The target was a hemerythrin-like domain-containing protein from the Polyporaceae. Its site comprised the N-terminus, helical stretches from early and late in the chain, and the C-terminal loop.

Target sequence: MSLDIIEILKTDEDNIHDLYIRWKAAQTTDKIAIGNTLMREMFVHGDAKSISVYNSFEYNLGLKKDADMNRKVHDQIKQYILEADRAQPGSQEYDSAIKRAVDIFLQHSQAEDQQLRQAEKKLSVEESDKLARAFLKARRNASTNQLSPKKEFVSVKTPLPQV

Starting design, a 92-residue minibinder: MARLRRRIDRSLDDIERLVAANRAELGEERYERARRKIEEIRGVSDEDFLRTFLELLRILFGAEGDDDDEQFDPEPMLAYLERRIRRHKRRQ

In silico complex, binder last:
Amino acid sequence: MSLDIIEILKTDEDNIHDLYIRWKAAQTTDKIAIGNTLMREMFVHGDAKSISVYNSFEYNLGLKKDADMNRKVHDQIKQYILEADRAQPGSQEYDSAIKRAVDIFLQHSQAEDQQLRQAEKKLSVEESDKLARAFLKARRNASTNQLSPKKEFVSVKTPLPQV
Amino acid sequence: MARLRRRIDRSLDDIERLVAANRAELGEERYERARRKIEEIRGVSDEDFLRTFLELLRILFGAEGDDDDEQFDPEPMLAYLERRIRRHKRRQ
Repeated sequence: MSLDIIEILKTDEDNIHDLYIRWKAAQTTDKIAIGNTLMREMFVHGDAKSISVYNSFEYNLGLKKDADMNRKVHDQIKQYILEADRAQPGSQEYDSAIKRAVDIFLQHSQAEDQQLRQAEKKLSVEESDKLARAFLKARRNASTNQLSPKKEFVSVKTPLPQV
Repeated sequence: MARLRRRIDRSLDDIERLVAANRAELGEERYERARRKIEEIRGVSDEDFLRTFLELLRILFGAEGDDDDEQFDPEPMLAYLERRIRRHKRRQ
């Protein structure tokens, strides 16, 4: 069976939404591990899309304008993640940066869904499977070296396939 | 293991229906291998259960060609199948 790139991306997006619900409900000390996981997941998701999905938009599908705009949105998300990373967990600055990063991420994911469905119409089943596998590989190999080292994380709701 | 076994067992009929719905994509040879493997899972001992499920995953998601060394983590792959099953049910 082929992998479906849209279902793979939605799994990540659902996990980030779930982490954010958990983060908002958590006591201040519990927020640290959830927040570390939110930052990691948004960071690696954006980098993985940039070298897989958005490369396909740019080089294979004639959608360079969309690819460039989507990369810029993920760069903006990263800047808020870096603000949160520099802030003290539990501070207003930390909470505001996390909230802003997640708000932009979820809004972007919703807006991007239509682009992805239109792009998928231009892909064969085989091309969609290769793109999904490319995204999963890129995500697995993504680095968080720009973030301060973290010791505490929580599990995501639905782990992604390792293919 | 017991929790994963029960989760897989609950999904086997839905997995079989999903495999059947994707028969044209799989091709007849892979489809028949997947069908036989699903029946094998239903009858296998607890000792062999996980190995047999991983063999099904390789039939379904293994890259075309000679990548027999692919290793799947069964829990994330089952979660993916569960998402596909939910999508399949919504389209009916």

All structures and binding outcomes here were computed, not measured. Substitutions always refer to the binder, and the starting design served as the first lead.

## Design 1: L60W

Leu60, in helix 3, lay against the target's Met1 and shared a backbone hydrogen bond with it. With tryptophan there, predicted affinity was far lower. The binder could not be placed reliably, perhaps because the indole crowded the target's N-terminus.

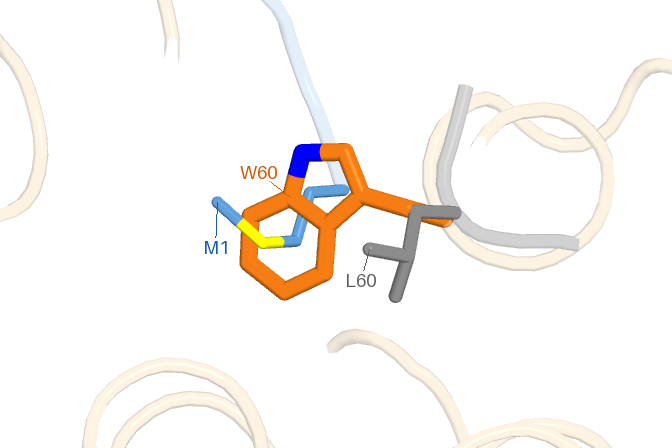
L60W beside target Met1, with the old side chain gray, the new one orange and the target blue. In every panel, a dashed line is a polar contact in that particular model; the description keeps to bonds found in a majority of the models.

## Design 2: E70D and Q71Y

These loop residues only grazed the target, Glu70 at Arg133 and Gln71 at Gln162. The pair came out far ahead in the prediction and was carried forward.

The binder shifted, and Tyr71 lay against target Arg133, Leu136, Lys137 and Arg140, hydrogen-bonding to Arg133. Asp70's backbone bonded to Arg140, and the binder's Phe72 reached Leu136. An aromatic ring suits the long aliphatic stems of arginine and lysine, although neither substitution was tested alone.

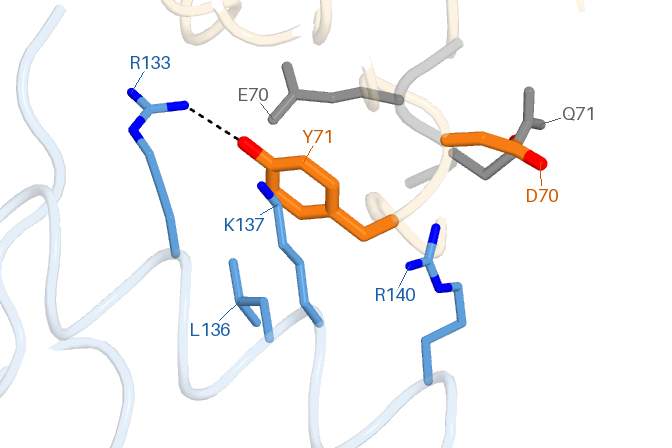
Q71Y and E70D with target Arg133, Leu136, Lys137 and Arg140.

## Design 3: E82H

Glu82, in helix 4, brushed the target's Lys157. Histidine came out behind the current lead in the prediction. It met target Pro159, but the binder moved and its Asp66 lost a salt bridge to Lys137. The new contacts apparently did not repay those lost.

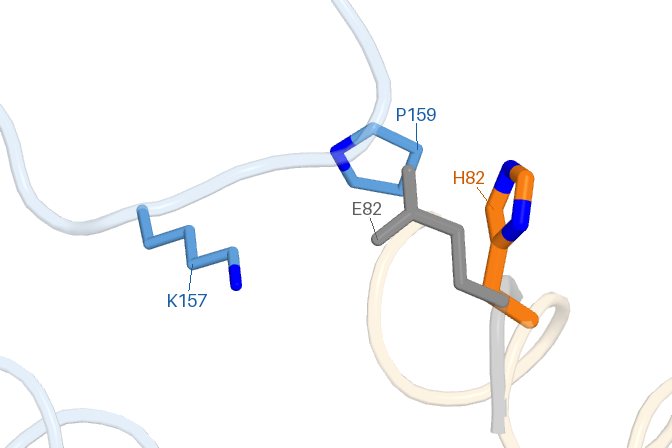
E82H with target Lys157 and Pro159.

## Design 4: L26Y and A79D

Leu26, in helix 1, rested on target Met1, while Ala79, in helix 4, lightly touched Thr11 and Asn15. Predicted affinity was much lower, and no dependable binding mode emerged. Tyrosine may have crowded Met1, or aspartate may have been repelled by the acidic target helix.

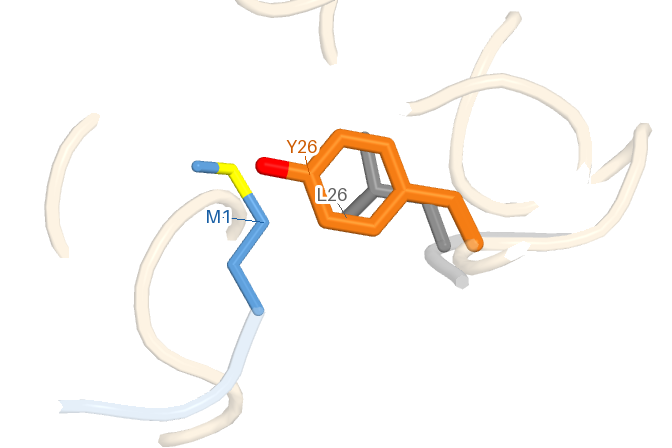
L26Y beside target Met1.

## Design 5: F61M and F72L

Phe61, in helix 3, covered target Met1 and Leu3, with its backbone bonded to Arg133. Phe72, in the loop, leaned on Leu136. This design fell far behind in the prediction. Met61 kept Leu3 and the backbone bond but lost Met1, and Leu72 made no lasting contact. One or both sites probably needed a broad ring.

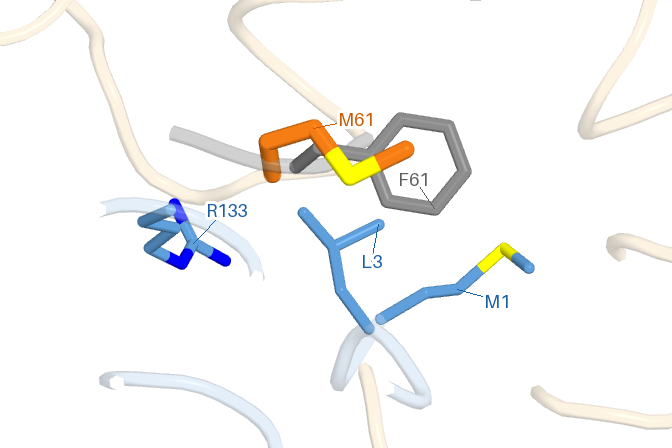
F61M with target Met1, Leu3 and Arg133.

## Design 6: L60A and E75Q

Leu60 lay against target Met1, and Glu75, in helix 4, hydrogen-bonded to Ser155. The substitutions left predicted affinity far lower and the binder's placement uncertain. Together with the tryptophan result, this suggested a close size requirement at position 60, though Gln75 may have contributed.

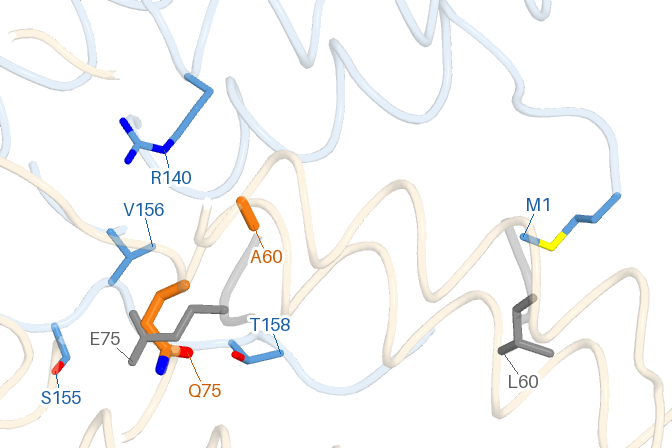
E75Q and L60A with target Met1, Arg140, Ser155, Val156 and Thr158.

## Design 7: R83Q

Arg83, in helix 4, formed salt bridges with target Glu7 and Asp14 and lay across Lys10 and Thr11. Glutamine came out far behind in the prediction. It hydrogen-bonded to Glu7 and Thr11, but in this design neutral bonds apparently could not replace the charge pairing.

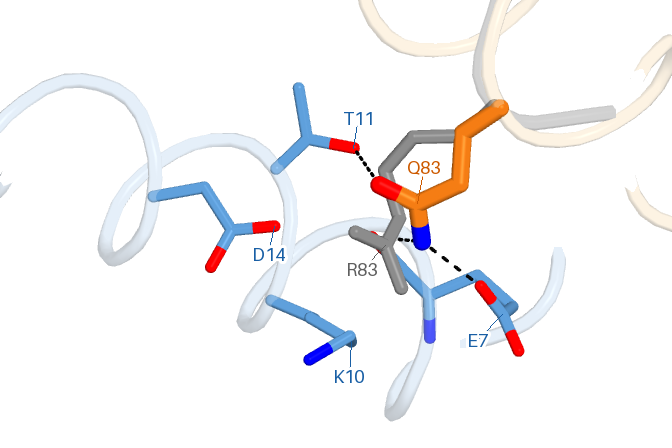
R83Q with target Glu7, Lys10, Thr11 and Asp14.

## Design 8: E75I and R83L

Here Glu75, bonded to target Ser155, and Arg83, paired with Glu7 and Asp14, both became hydrophobic. Predicted affinity was much lower. The binder shifted, with Ile75 on target Val156 and Leu83 on Glu7 and Thr11. Losing the polar interactions at either position could have been responsible.

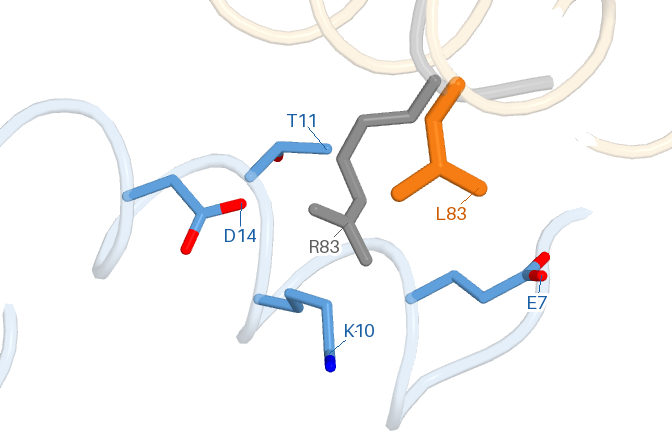
R83L with target Glu7, Lys10, Thr11 and Asp14.

## Design 9: D70N and E82R

Asp70 bonded through its backbone to target Arg140, and Glu82 skimmed Lys157. The prediction put this design far behind the current lead. Neither new residue held a contact, and Tyr71 lost its hydrogen bond to target Arg133. Both substitutions made the binder more positive near basic target residues, a plausible cause.

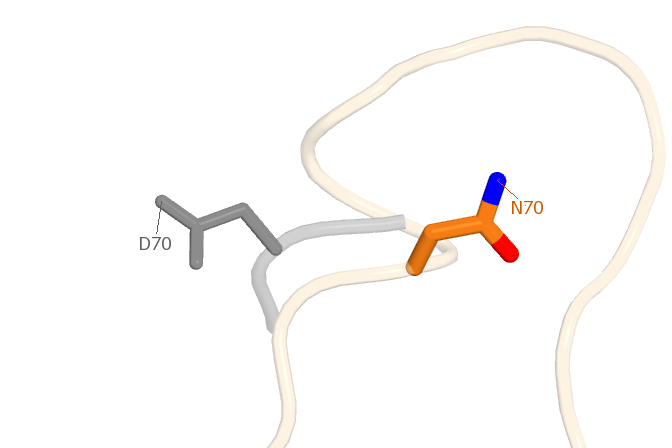
D70N, with no target residue near enough to be drawn.

## Design 10: R7F and E25Q

In helix 1, Arg7 lay against target Lys157 despite their like charges, while Glu25 touched Met1 and hydrogen-bonded to Ser2. Predicted affinity was far lower after the exchange. Phe7 found no stable partner, and Gln25 kept only the bond to Ser2's backbone. The binder also moved and lost loop contacts, so the cost may have been partly indirect.

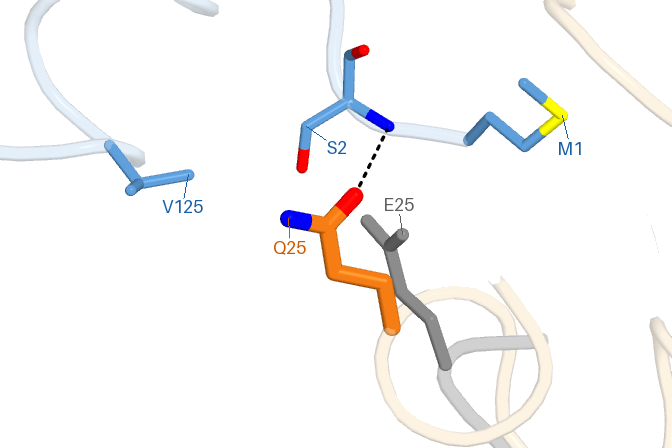
E25Q with target Met1, Ser2 and Val125.

## Design 11: R10L and D70K

Arg10, in helix 1, just reached target Leu160, and Asp70's backbone bonded to Arg140. The design came out far behind in the prediction. Neither replacement engaged the target consistently, and Tyr71 let go of Arg133. As with asparagine, removing the acid at position 70 may have unsettled the loop, but both designs carried a second substitution.

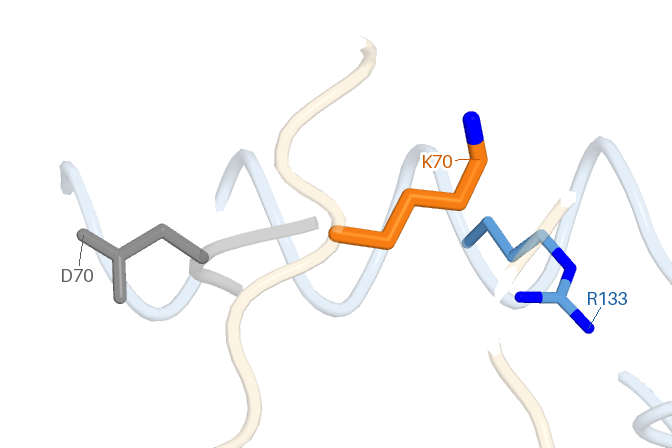
D70K beside target Arg133.

## Design 12: P76F

Pro76, in helix 4, touched the target's Arg139. With phenylalanine, predicted affinity was higher, and this became the current lead. The ring reached target Ile8, Thr11, Asp12 and Leu136 as well as Arg139. It probably filled space between the target's helices that proline had left open.

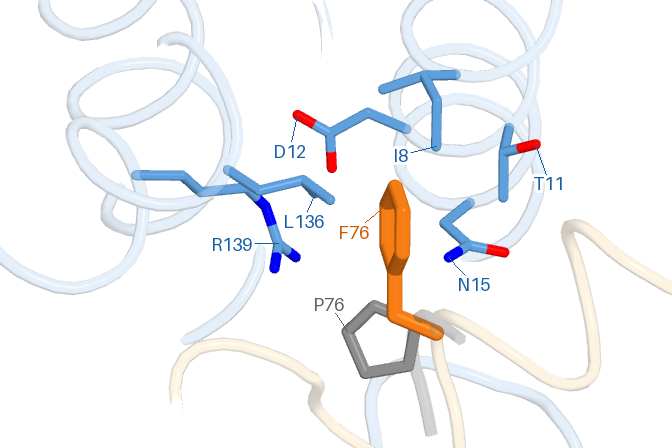
P76F with target Ile8, Thr11, Asp12, Asn15, Leu136 and Arg139.

## Design 13: Y80D and R84Y

In helix 4, Tyr80 covered target Leu3, Glu7 and Ile8 and bonded to Asp4's backbone, while Arg84 bonded to Ser2's backbone. Predicted affinity was far lower, with no trustworthy placement. Aspartate removed a large packing surface and put an acid near the target's acids, a likely penalty, though Tyr84 may have shared the blame.

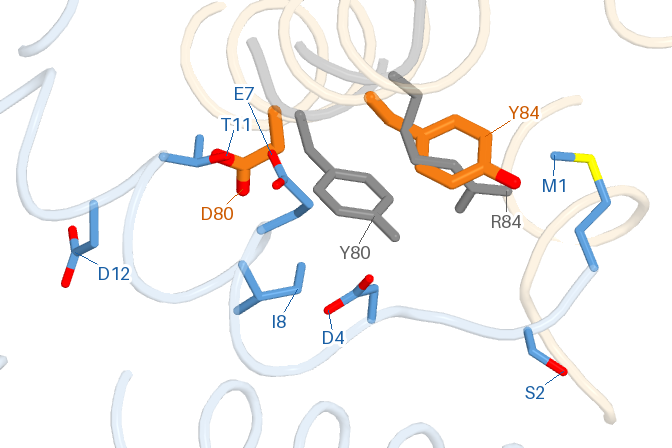
Y80D and R84Y with target Met1, Ser2, Asp4, Glu7, Ile8, Thr11 and Asp12.

## Design 14: R83V

Arg83 still paired with target Glu7 and Asp14. Valine came out about level in the prediction, and the current lead kept its arginine. Val83 touched only Glu7, while the binder's Arg87 switched its salt bridge from Asp4 to Glu7. That switch, or the support of Phe76, may explain why valine was tolerated when the earlier glutamine and leucine designs were not.

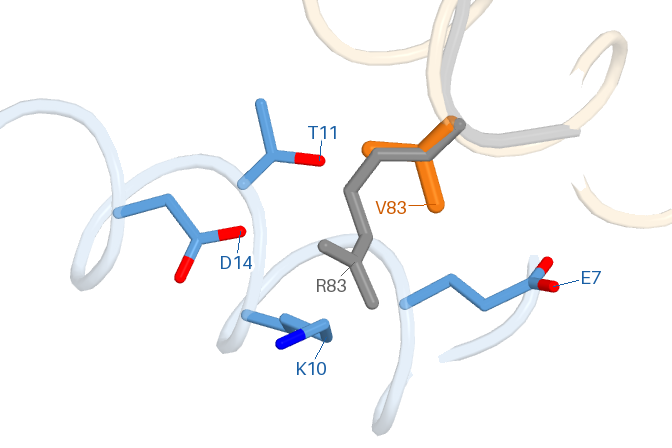
R83V with target Glu7, Lys10, Thr11 and Asp14.

## Design 15: F76L and R84M

Phe76 spanned the target's helices from Ile8 to Arg139, and Arg84 bonded to Ser2's backbone. The pair came out ahead in the prediction and was kept.

Leu76 retained target Thr11, Asp12 and Arg139 but gave up Ile8 and Leu136. Met84 settled against Met1, and the binder's Asp73 gained a salt bridge to Arg139. The nonpolar contact or the new charge pair may have helped, but the substitutions could not be credited separately.

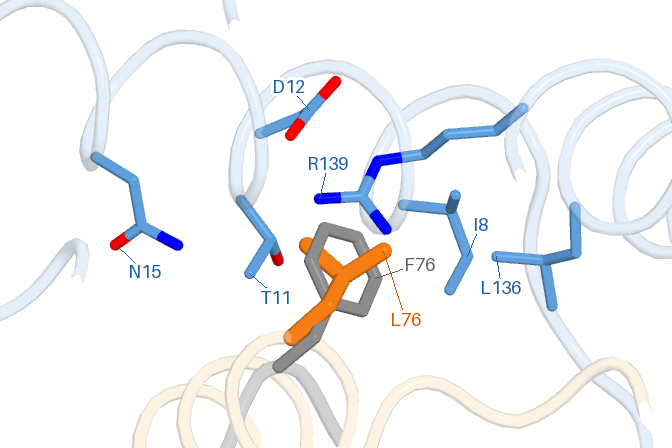
F76L with target Ile8, Thr11, Asp12, Asn15, Leu136 and Arg139.

## What the target wants

Design 15 was the best overall, far ahead of the start in the prediction and with a confidently modelled interface. It differed from the start by E70D, Q71Y, P76L and R84M.

Final sequence: MARLRRRIDRSLDDIERLVAANRAELGEERYERARRKIEEIRGVSDEDFLRTFLELLRILFGAEGDDDDDYFDPELMLAYLERMIRRHKRRQ

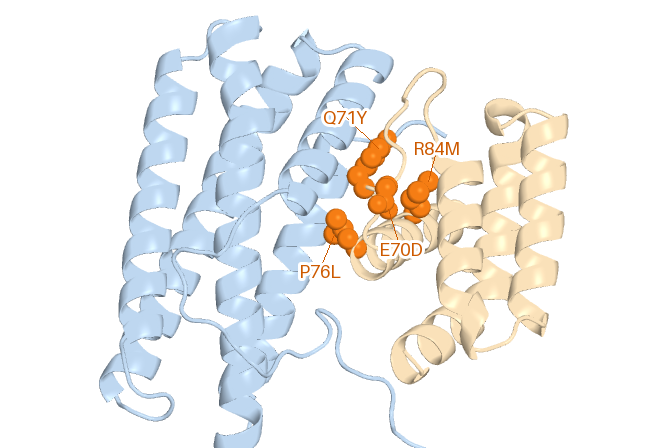
The final complex, with the target pale blue, the binder pale orange and side chains changed from the start as orange spheres.

The predictions favored nonpolar side chains around the target's Met1 and Leu3, supplied by Leu26, Phe61 and Met84, with Leu60 bonding through its backbone. In helix 4, they favored leucine or phenylalanine over proline at position 76, and retaining Tyr80 over target Leu3, Glu7 and Ile8. Arg83 suited the target's Glu7 and Asp14, although valine was tolerated in the Phe76 design.

Against the basic target helix from Arg133 to Arg140, the predictions favored an acidic loop with aromatic residues. Tyr71 and Phe72 provided the packing, Asp66, Asp68 and Asp73 made salt bridges, and Asp70 added a backbone bond.

They disfavored tryptophan at position 60 and glutamine at 83. Other warnings rested on paired substitutions and were less certain: avoid shrinking Leu60, removing the rings at 61, 72 or 80, losing the acid at 70 or 75, or adding an acid at 79.